The target is RPABC1, a subunit shared by DNA-directed RNA polymerases I, II and III.

Target sequence: MDDEAETYKLWRIRKTVLQMCHDRGYLVSQDELDQSLEQFKGVFGDKPSEGKPARSQLIVMVAHNDDPTDTLIVQFPDNPKIGVDPIKGFFKKMQGDAKNARIPHSILVVQIGLTPAARELIGELQNKKFSFEVFLESELLINITEHHLVPKHVILTPEEKQELLNR

Starting nanobody, numbered sequentially along the chain: QVQLQESGGGLVQPGGSLRLSCAASGSIFSNYFLGWYRQAPGKQRELVAAIQIGGITRYADSVKGRFTISRDNAKNTVYLQMNSLKPEDTAVYYCTAFNVEEFRRYWGQGTQVTVSS

The predicted pose of the binder on its target:
């Protein structure tokens, strides 16, 4: 895929992600929702083959309108198929510390998918109350009406997993 | 490590203007979400304005059209221009920077803004 097509793809995906965050009640400005392709190029570049943008620069961080402590981070991992090591890296950053609040929720926009080990690890992180929703880029490109954007992977919360184990 | 220091607060009459500055001791380039929060007595700290990666701005509804956030990369400084100030804007204003690579947020010490006749 050439740089022009890839740039258009990344712009569309990020625009869809911002709309999804807005629809979930997160604070997103109208200027972010209405960002044109030319504005996107001005901010992020138009040569993704040269790292303009790097996928890491496409990150979205939003707080919920009703609860400013409810922070959602949308990440664009570089690995086409996400293994265990990237998930561990994200988890380490999201844990927080004495000075930084824990970030328990993330959306991962992935190119190909997850390895089985990575999927298992994400499930285990639910026991520590960390959630990773996963969307394929292809799902975000199909101009799906606003009611079709559903994560492929439903990760059980610790409470849900405990309920299943008690049966 | 980034240290942030706010300045420019003070006492102003309703309808007046103030410009807050936030000087950073470290680089606050394109890898940071930058913003201003405020906290009135007895209330939670709330977002006032933010600059997203790439320069797109975001404002709380209560300040849209009156406040403008900006940055000067050469001076490593973030500004908040506050116009048409109201008594409801009285608060301590905090500068913040969030490093997107480290997932770390830095806060300034705060500067008092008081809007009163």
């Amino acid at each position: 895929m050439d740089d022009e097509a890839e740039t258009y793809k990344l712009w569309r995906i990020r625009k869809t992600v911002l709309q999804m965050c807005h629809d979930r009640g997160y604070l997103v400005s109208q200027d972010e929702l209405d960002q044109s392709l030319e504005q996107f190029k001005g901010v992020f570049g138009d040569k993704p083959s040269e790292g303009k943008p790097a996928r890491s620069q496409l990150i979205v961080m939003v707080a919920h309108n009703d609860d400013p402590t409810d922070t959602l981070i949308v990440q664009f991992p570089d690995n086409p198929k996400i293994g265990v090591d990237p998930i561990k890296g994200f988890f380490k950053k999201m844990q927080g510390d004495a000075k930084n609040a824990r970030i328990p929720h993330s959306i991962l926009v992935v190119q190909i998918g997850l390895t089985p080990a990575a999927r298992e690890l994400i499930g285990e992180l639910q026991n520590k109350k960390f959630s990773f929703e996963v969307f394929l880029e292809s799902e975000l490109l199909i101009n799906i009406t606003e009611h079709h954007l559903v994560p492929k992977h439903v990760i059980l919360t610790p409470e849900e997993k405990q309920e299943l184990l008690n049966r | 490590q980034v240290q942030l220091q706010e300045s420019g607060g003070g006492l102003v009459q309703p309808g007046g203007s103030l410009r807050l500055s936030c000087a950073a001791s470290g680089s606050i380039f394109s890898n940071y979400f930058l913003g201003w929060y405020r906290q009135a007595p007895g209330k939670q700290r709330e977002l006032v304005a933010a600059i997203q990666i790439g320069g797109i701005t975001r404002y709380a509804d209560s300040v849209k059209g009156r406040f403008t956030i900006s940055r000067d990369n050469a001076k490593n400084t973030v500004y908040l221009q506050m116009n048409s100030l109201k008594p409801e804007d009285t608060a301590v204003y905090y500068c913040t920077a969030f490093n997107v690579e480290e997932f770390r947020r830095y806060w300034g010490q705060g500067t008092q803004v008081t809007v009163s006749s």

Every structure here is computed, and every gain, loss or tie in binding is a prediction rather than a measurement.

## Mutant 1: F33T + G54R + R58S

The verdict on F33T + G54R + R58S is sharply reduced predicted binding. In the parent, F33 of CDR1 rests against target residues I59, V60 and M61, while G54 of CDR2 grazes the target's V43. R58, also in CDR2, forms a salt bridge with the target's E32, hydrogen-bonds to the backbone of L27 and M61, and lies against L27 and S29.

The mutant cannot be placed reliably on the target. Serine has neither the reach nor the charge of arginine, but any of these mutations could contribute. The parent stays.

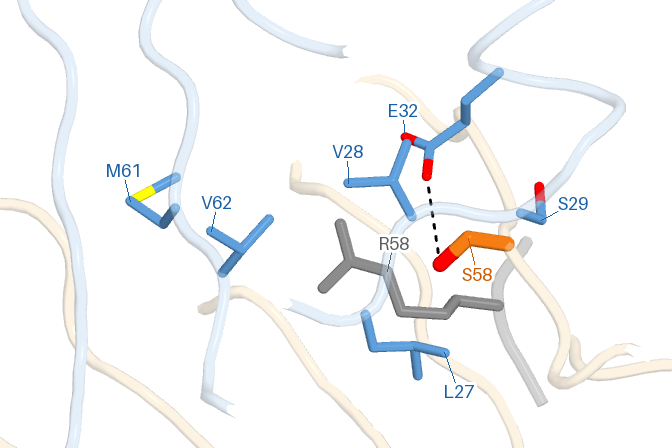
R58S among target residues L27, S29, E32 and M61, with the old side chain gray, the new one orange and the target's residues blue. Here and below, any dashes link polar atoms that lie close in one sampled model; only those that persist from model to model count as bonds in the text.

## Mutant 2: T57L

With T57L, the parent is predicted to be outperformed. This CDR2 position trades a backbone hydrogen bond to the target's S29 for a faint touch on the same residue, so the contacts do not explain the gain. T57L is carried forward.

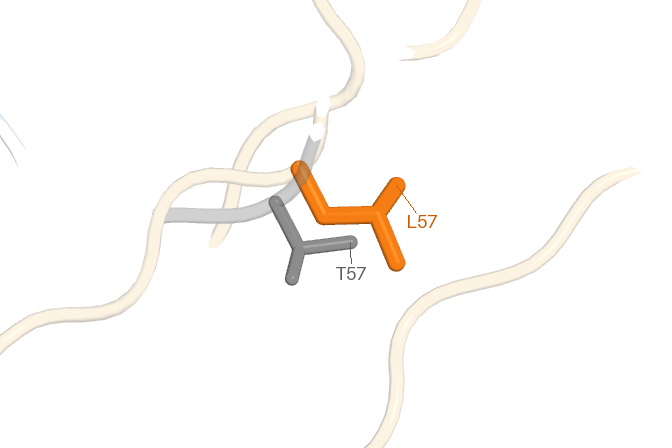
T57L, with no target residue close enough to be drawn.

## Mutant 3: F33I

For the F33I mutant, predicted binding strength grows. Phenylalanine spans the target's I59, V60 and M61, whereas the smaller isoleucine reaches only M61. A hydrophobic contact there may be sufficient, though it is unclear why less contact should help. F33I joins the parent.

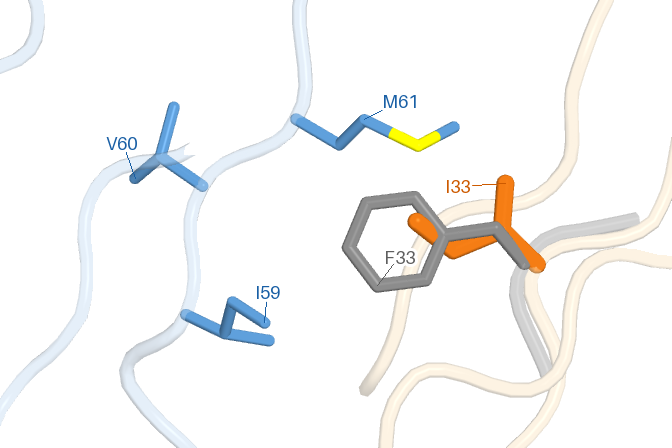
F33I beside target residues I59, V60 and M61.

## Mutant 4: G54D + I56L + F98I

The G54D + I56L + F98I mutant looks like a far worse binder than the parent in the model. Before the change, G54 skims the target's V43, I56 of CDR2 leans on its E32, and F98 of CDR3 covers its hydrophobic M61, I73 and I103.

No trustworthy complex emerges afterward. An aspartate near the acidic E32 could be unwelcome, as could the loss of the ring at 98, but the effects cannot be separated. None is kept.

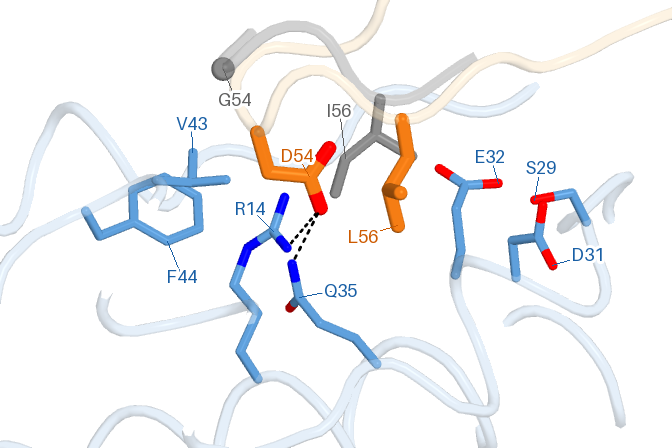
I56L and G54D near target residues E32, Q35, V43 and F44.

## Mutant 5: E101D

E101D gives a binder predicted to be comparable to the parent. This CDR3 residue hydrogen-bonds to the target's K93 through the backbone, and the bond survives, which probably explains why a shorter side chain matters so little. The parent keeps E101.

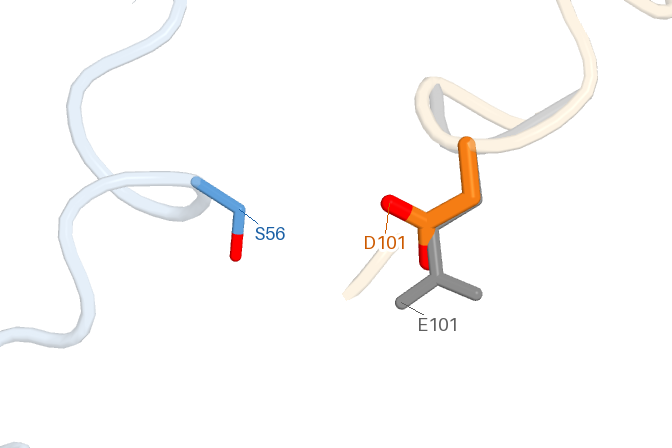
E101D with target residue S56.

## Mutant 6: F98Y

Carrying F98Y, the binder is predicted to be severely impaired. Tyrosine still meets the target's M61 but loses I73 and I103, and the binder's R58 comes away from the target's S29. The only chemical addition is a hydroxyl, which suggests that this greasy patch is particular about shape and polarity. F98 stays.

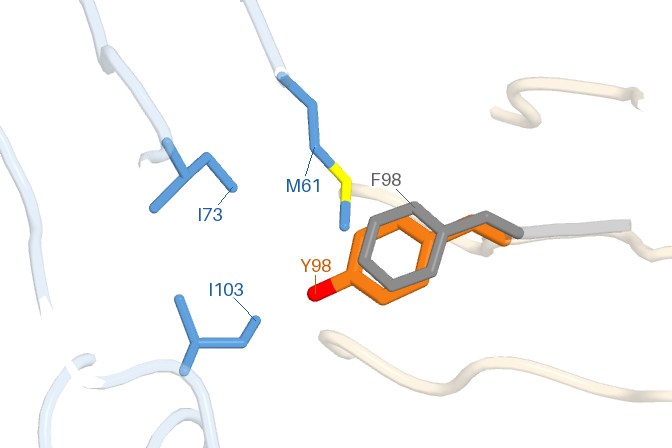
F98Y with target residues M61, I73 and I103.

## Mutant 7: R104N

The predicted verdict on R104N is reduced binding. Arginine at this CDR3 position makes a salt bridge with the target's D97 and lies against N100. Short, neutral asparagine gives up the bridge and only brushes N100, so the lost charge pair is the likely cost. R104 is retained.

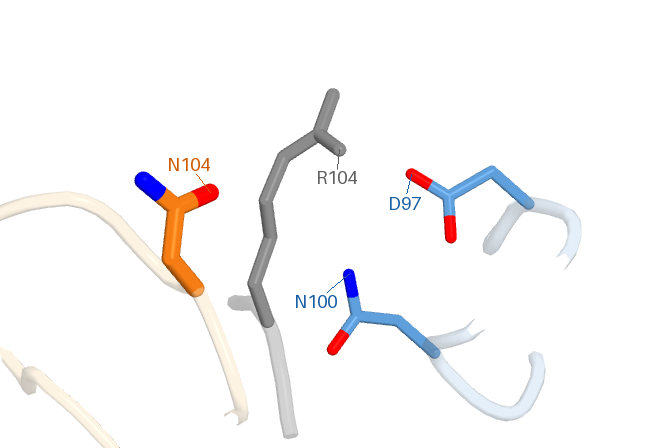
R104N beside target residues D97 and N100.

## Mutant 8: L57I + F98W + F103Y

If L57I + F98W + F103Y goes ahead, the parent is expected to remain the better binder. Position 57 keeps its light touch on the target's S29. Tryptophan at 98 holds M61 but exchanges I73 and I103 for V62 and T71, and the binder's V100 also reaches M61.

In CDR3, F103 sits among target residues I59, I73, Q75, K93, M94 and I103. Tyrosine adds a hydrogen bond to Q75 but loses I59. The new contacts apparently fail to repay the lost hydrophobic ones, though no single mutation can be blamed. The set is dropped.

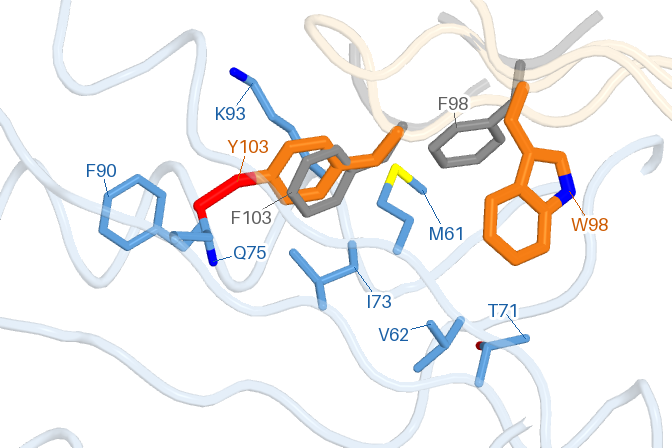
F103Y and F98W with target residues including M61, V62, T71, I73 and Q75.

## Mutant 9: I53L + R58N + Y59P

For I53L + R58N + Y59P, computed binding strength shrinks dramatically. In the parent's CDR2, I53 lies at the edge of the target's Q57 and I59, Y59 grazes its L27, and R58 holds E32 and the M61 backbone.

The mutant's position on the target is too uncertain to read. Asparagine cannot replace the salt bridge, and proline may distort the neighbouring backbone, so there is more than one suspect. The parent is unchanged.

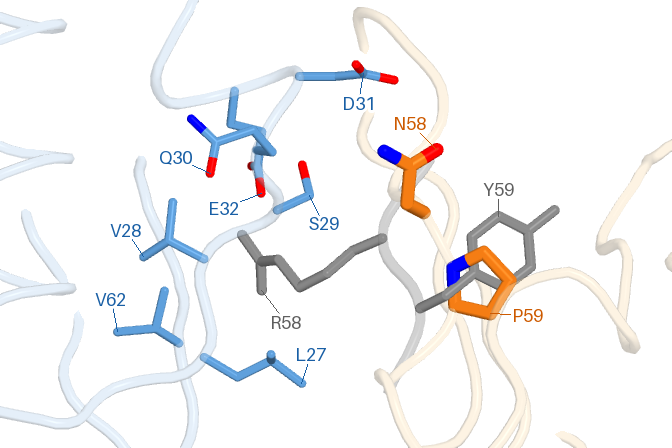
R58N and Y59P, laid onto the parent's pose, near target residues L27, S29 and E32.

## Mutant 10: R105D

R105D looks like a much weaker binder than the parent, by prediction. The backbone hydrogen bond from this CDR3 residue to the target's N100 becomes a simple contact. The damage also spreads: the binder's R104 loses its bridge to D97, F103 loses M94, and R58 loses S29.

Reversing the charge near the target's acidic D97 may shift the whole loop. Even a residue that binds through its backbone can depend on its side chain. R105 stays.

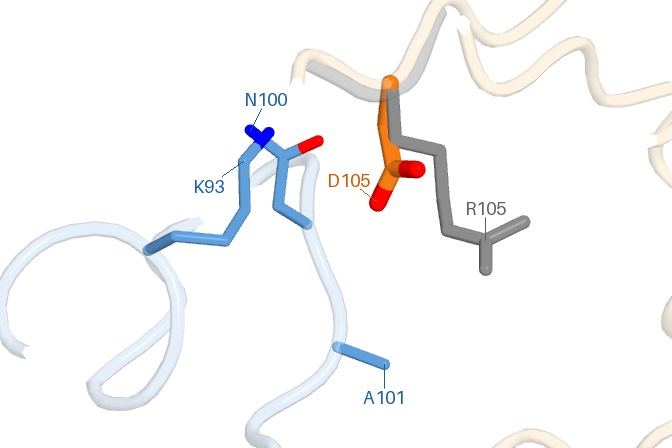
R105D, with the old binder laid onto the new pose, near target residues K93, N100 and A101.

## Mutant 11: I53A

I53A yields a far weaker predicted binder than the parent. Isoleucine makes only marginal contact with the target's Q57 and I59, yet with alanine the model finds no dependable placement. Such light contacts hardly account for this; perhaps a bulky hydrophobic side chain supports the shape of CDR2. The mutation is discarded.

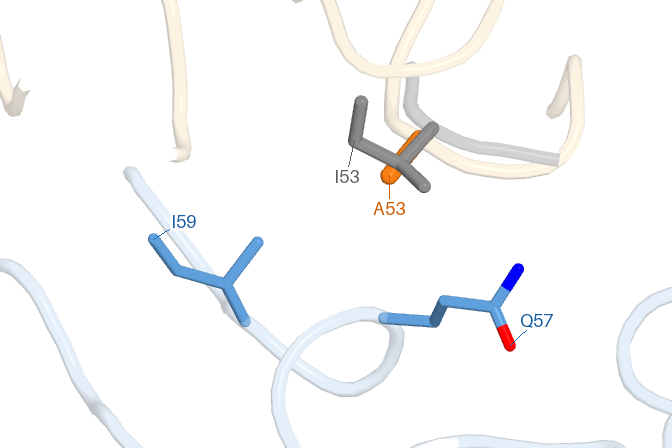
I53A beside target residues Q57 and I59.

## Mutant 12: I33F + I53L + E102D

Carrying I33F + I53L + E102D, the binder improves on the parent in predicted binding. The restored F33 reaches the target's I59 as well as M61, and L53 settles against Q57 more fully than isoleucine did. In CDR3, D102 just skims the target's K93, as glutamate did.

Closer packing may explain the gain, but isoleucine beat phenylalanine at 33 earlier, so the returning ring cannot simply take the credit. The whole set passes into the parent.

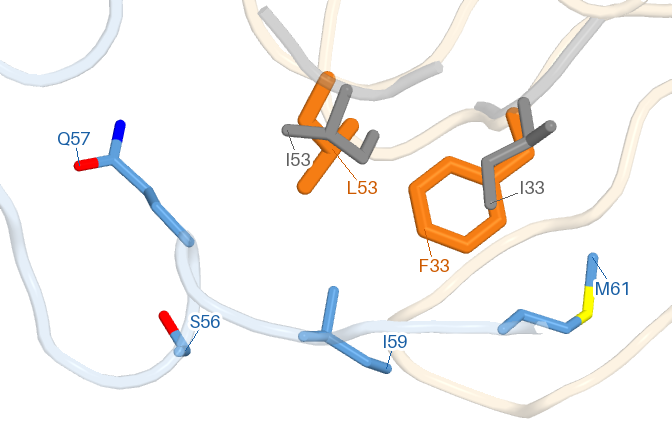
I53L and I33F with target residues S56, Q57, I59 and M61.

## Mutant 13: F98L

The verdict on F98L is a large drop in predicted binding. Leucine keeps the target's M61 but misses I73 and I103. Elsewhere, the binder's I56 loses the target's V43, and F103 loses M94.

Hydrophobicity alone seems insufficient here. Leucine, tyrosine and tryptophan all give up I73 and I103, pointing to a specific fit for phenylalanine, which stays.

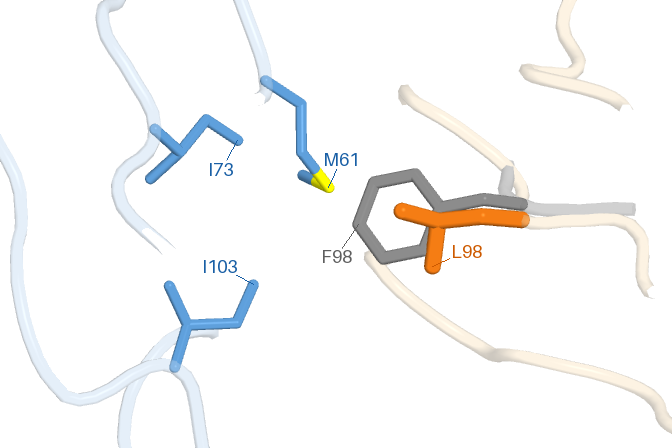
F98L with target residues M61, I73 and I103.

## Mutant 14: L53D + I56T + R104N

With L53D + I56T + R104N, the parent is predicted to be much the better binder. Residue 53 moves from the target's Q57 to F44, a hydrophobic partner poorly suited to aspartate. T56 keeps the target's E32 but loses V43, and N104 swaps the D97 salt bridge for a hydrogen bond to N100.

R104N was already costly alone in an earlier parent, and the more polar CDR2 plausibly adds to the loss. None is adopted.

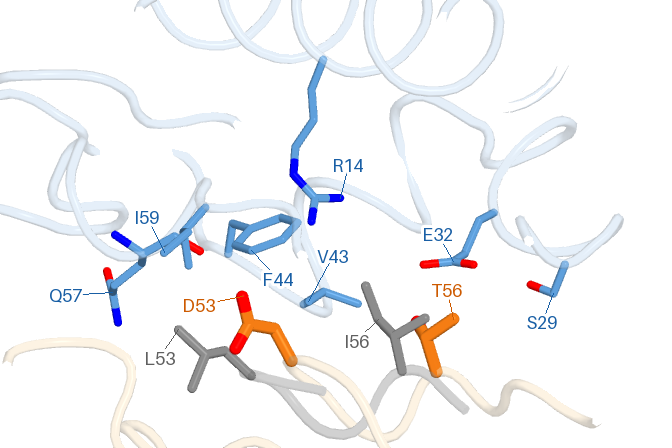
L53D and I56T among target residues including E32, V43, F44 and Q57.

## Mutant 15: R58I + F103M + R104L

For R58I + F103M + R104L, expected binding strength falls steeply. The mutations remove the arginines that pair with the target's E32 and D97, along with the ring nestled among its I59, I73, M94 and I103. No convincing complex is found, so their shares of the loss are unknown. The parent stands.

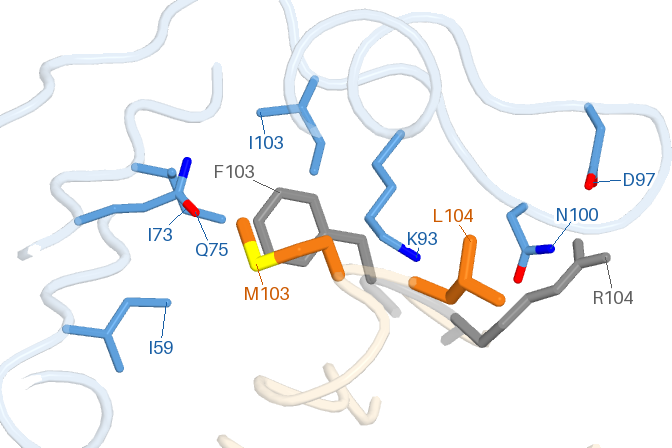
F103M and R104L with target residues including I59, I73, D97, N100 and I103.

## What the target wants

The best design is mutant 12, which differs from the start by I53L + T57L + E102D. It is predicted to bind far better than the starting nanobody, with moderate confidence in the modelled interface.

Final sequence: QVQLQESGGGLVQPGGSLRLSCAASGSIFSNYFLGWYRQAPGKQRELVAAIQLGGILRYADSVKGRFTISRDNAKNTVYLQMNSLKPEDTAVYYCTAFNVEDFRRYWGQGTQVTVSS

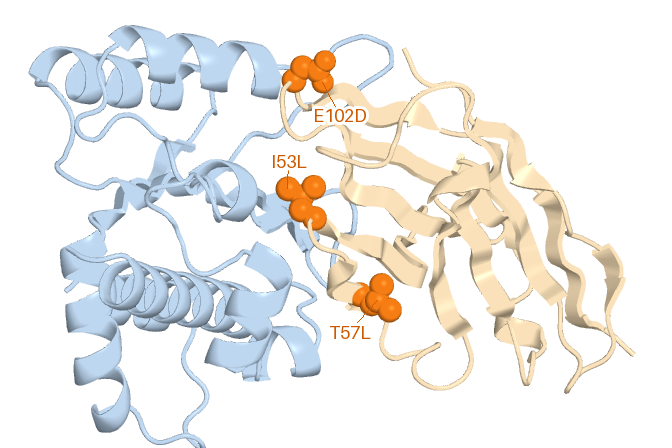
The final complex, with the target pale blue, the binder pale orange and side chains that differ from the start as orange spheres.

The predictions favor a hydrophobic centre flanked by positive charges. The clearest preference is for phenylalanine at binder position 98, against the target's M61, I73 and I103. F103 fills the adjoining patch, though it was never changed alone. R104 pairs with the target's D97, and R58 with its E32; every mutant lacking R58 fares badly, but each carries other mutations too.

Around that centre, the models favor phenylalanine or isoleucine at binder position 33, leucine or isoleucine at 53, and leucine over threonine at 57. Position 101 accepts either acidic residue. They disfavor replacing F98, trimming 53 to alanine, removing the arginines that form salt bridges, or putting a negative charge at 105.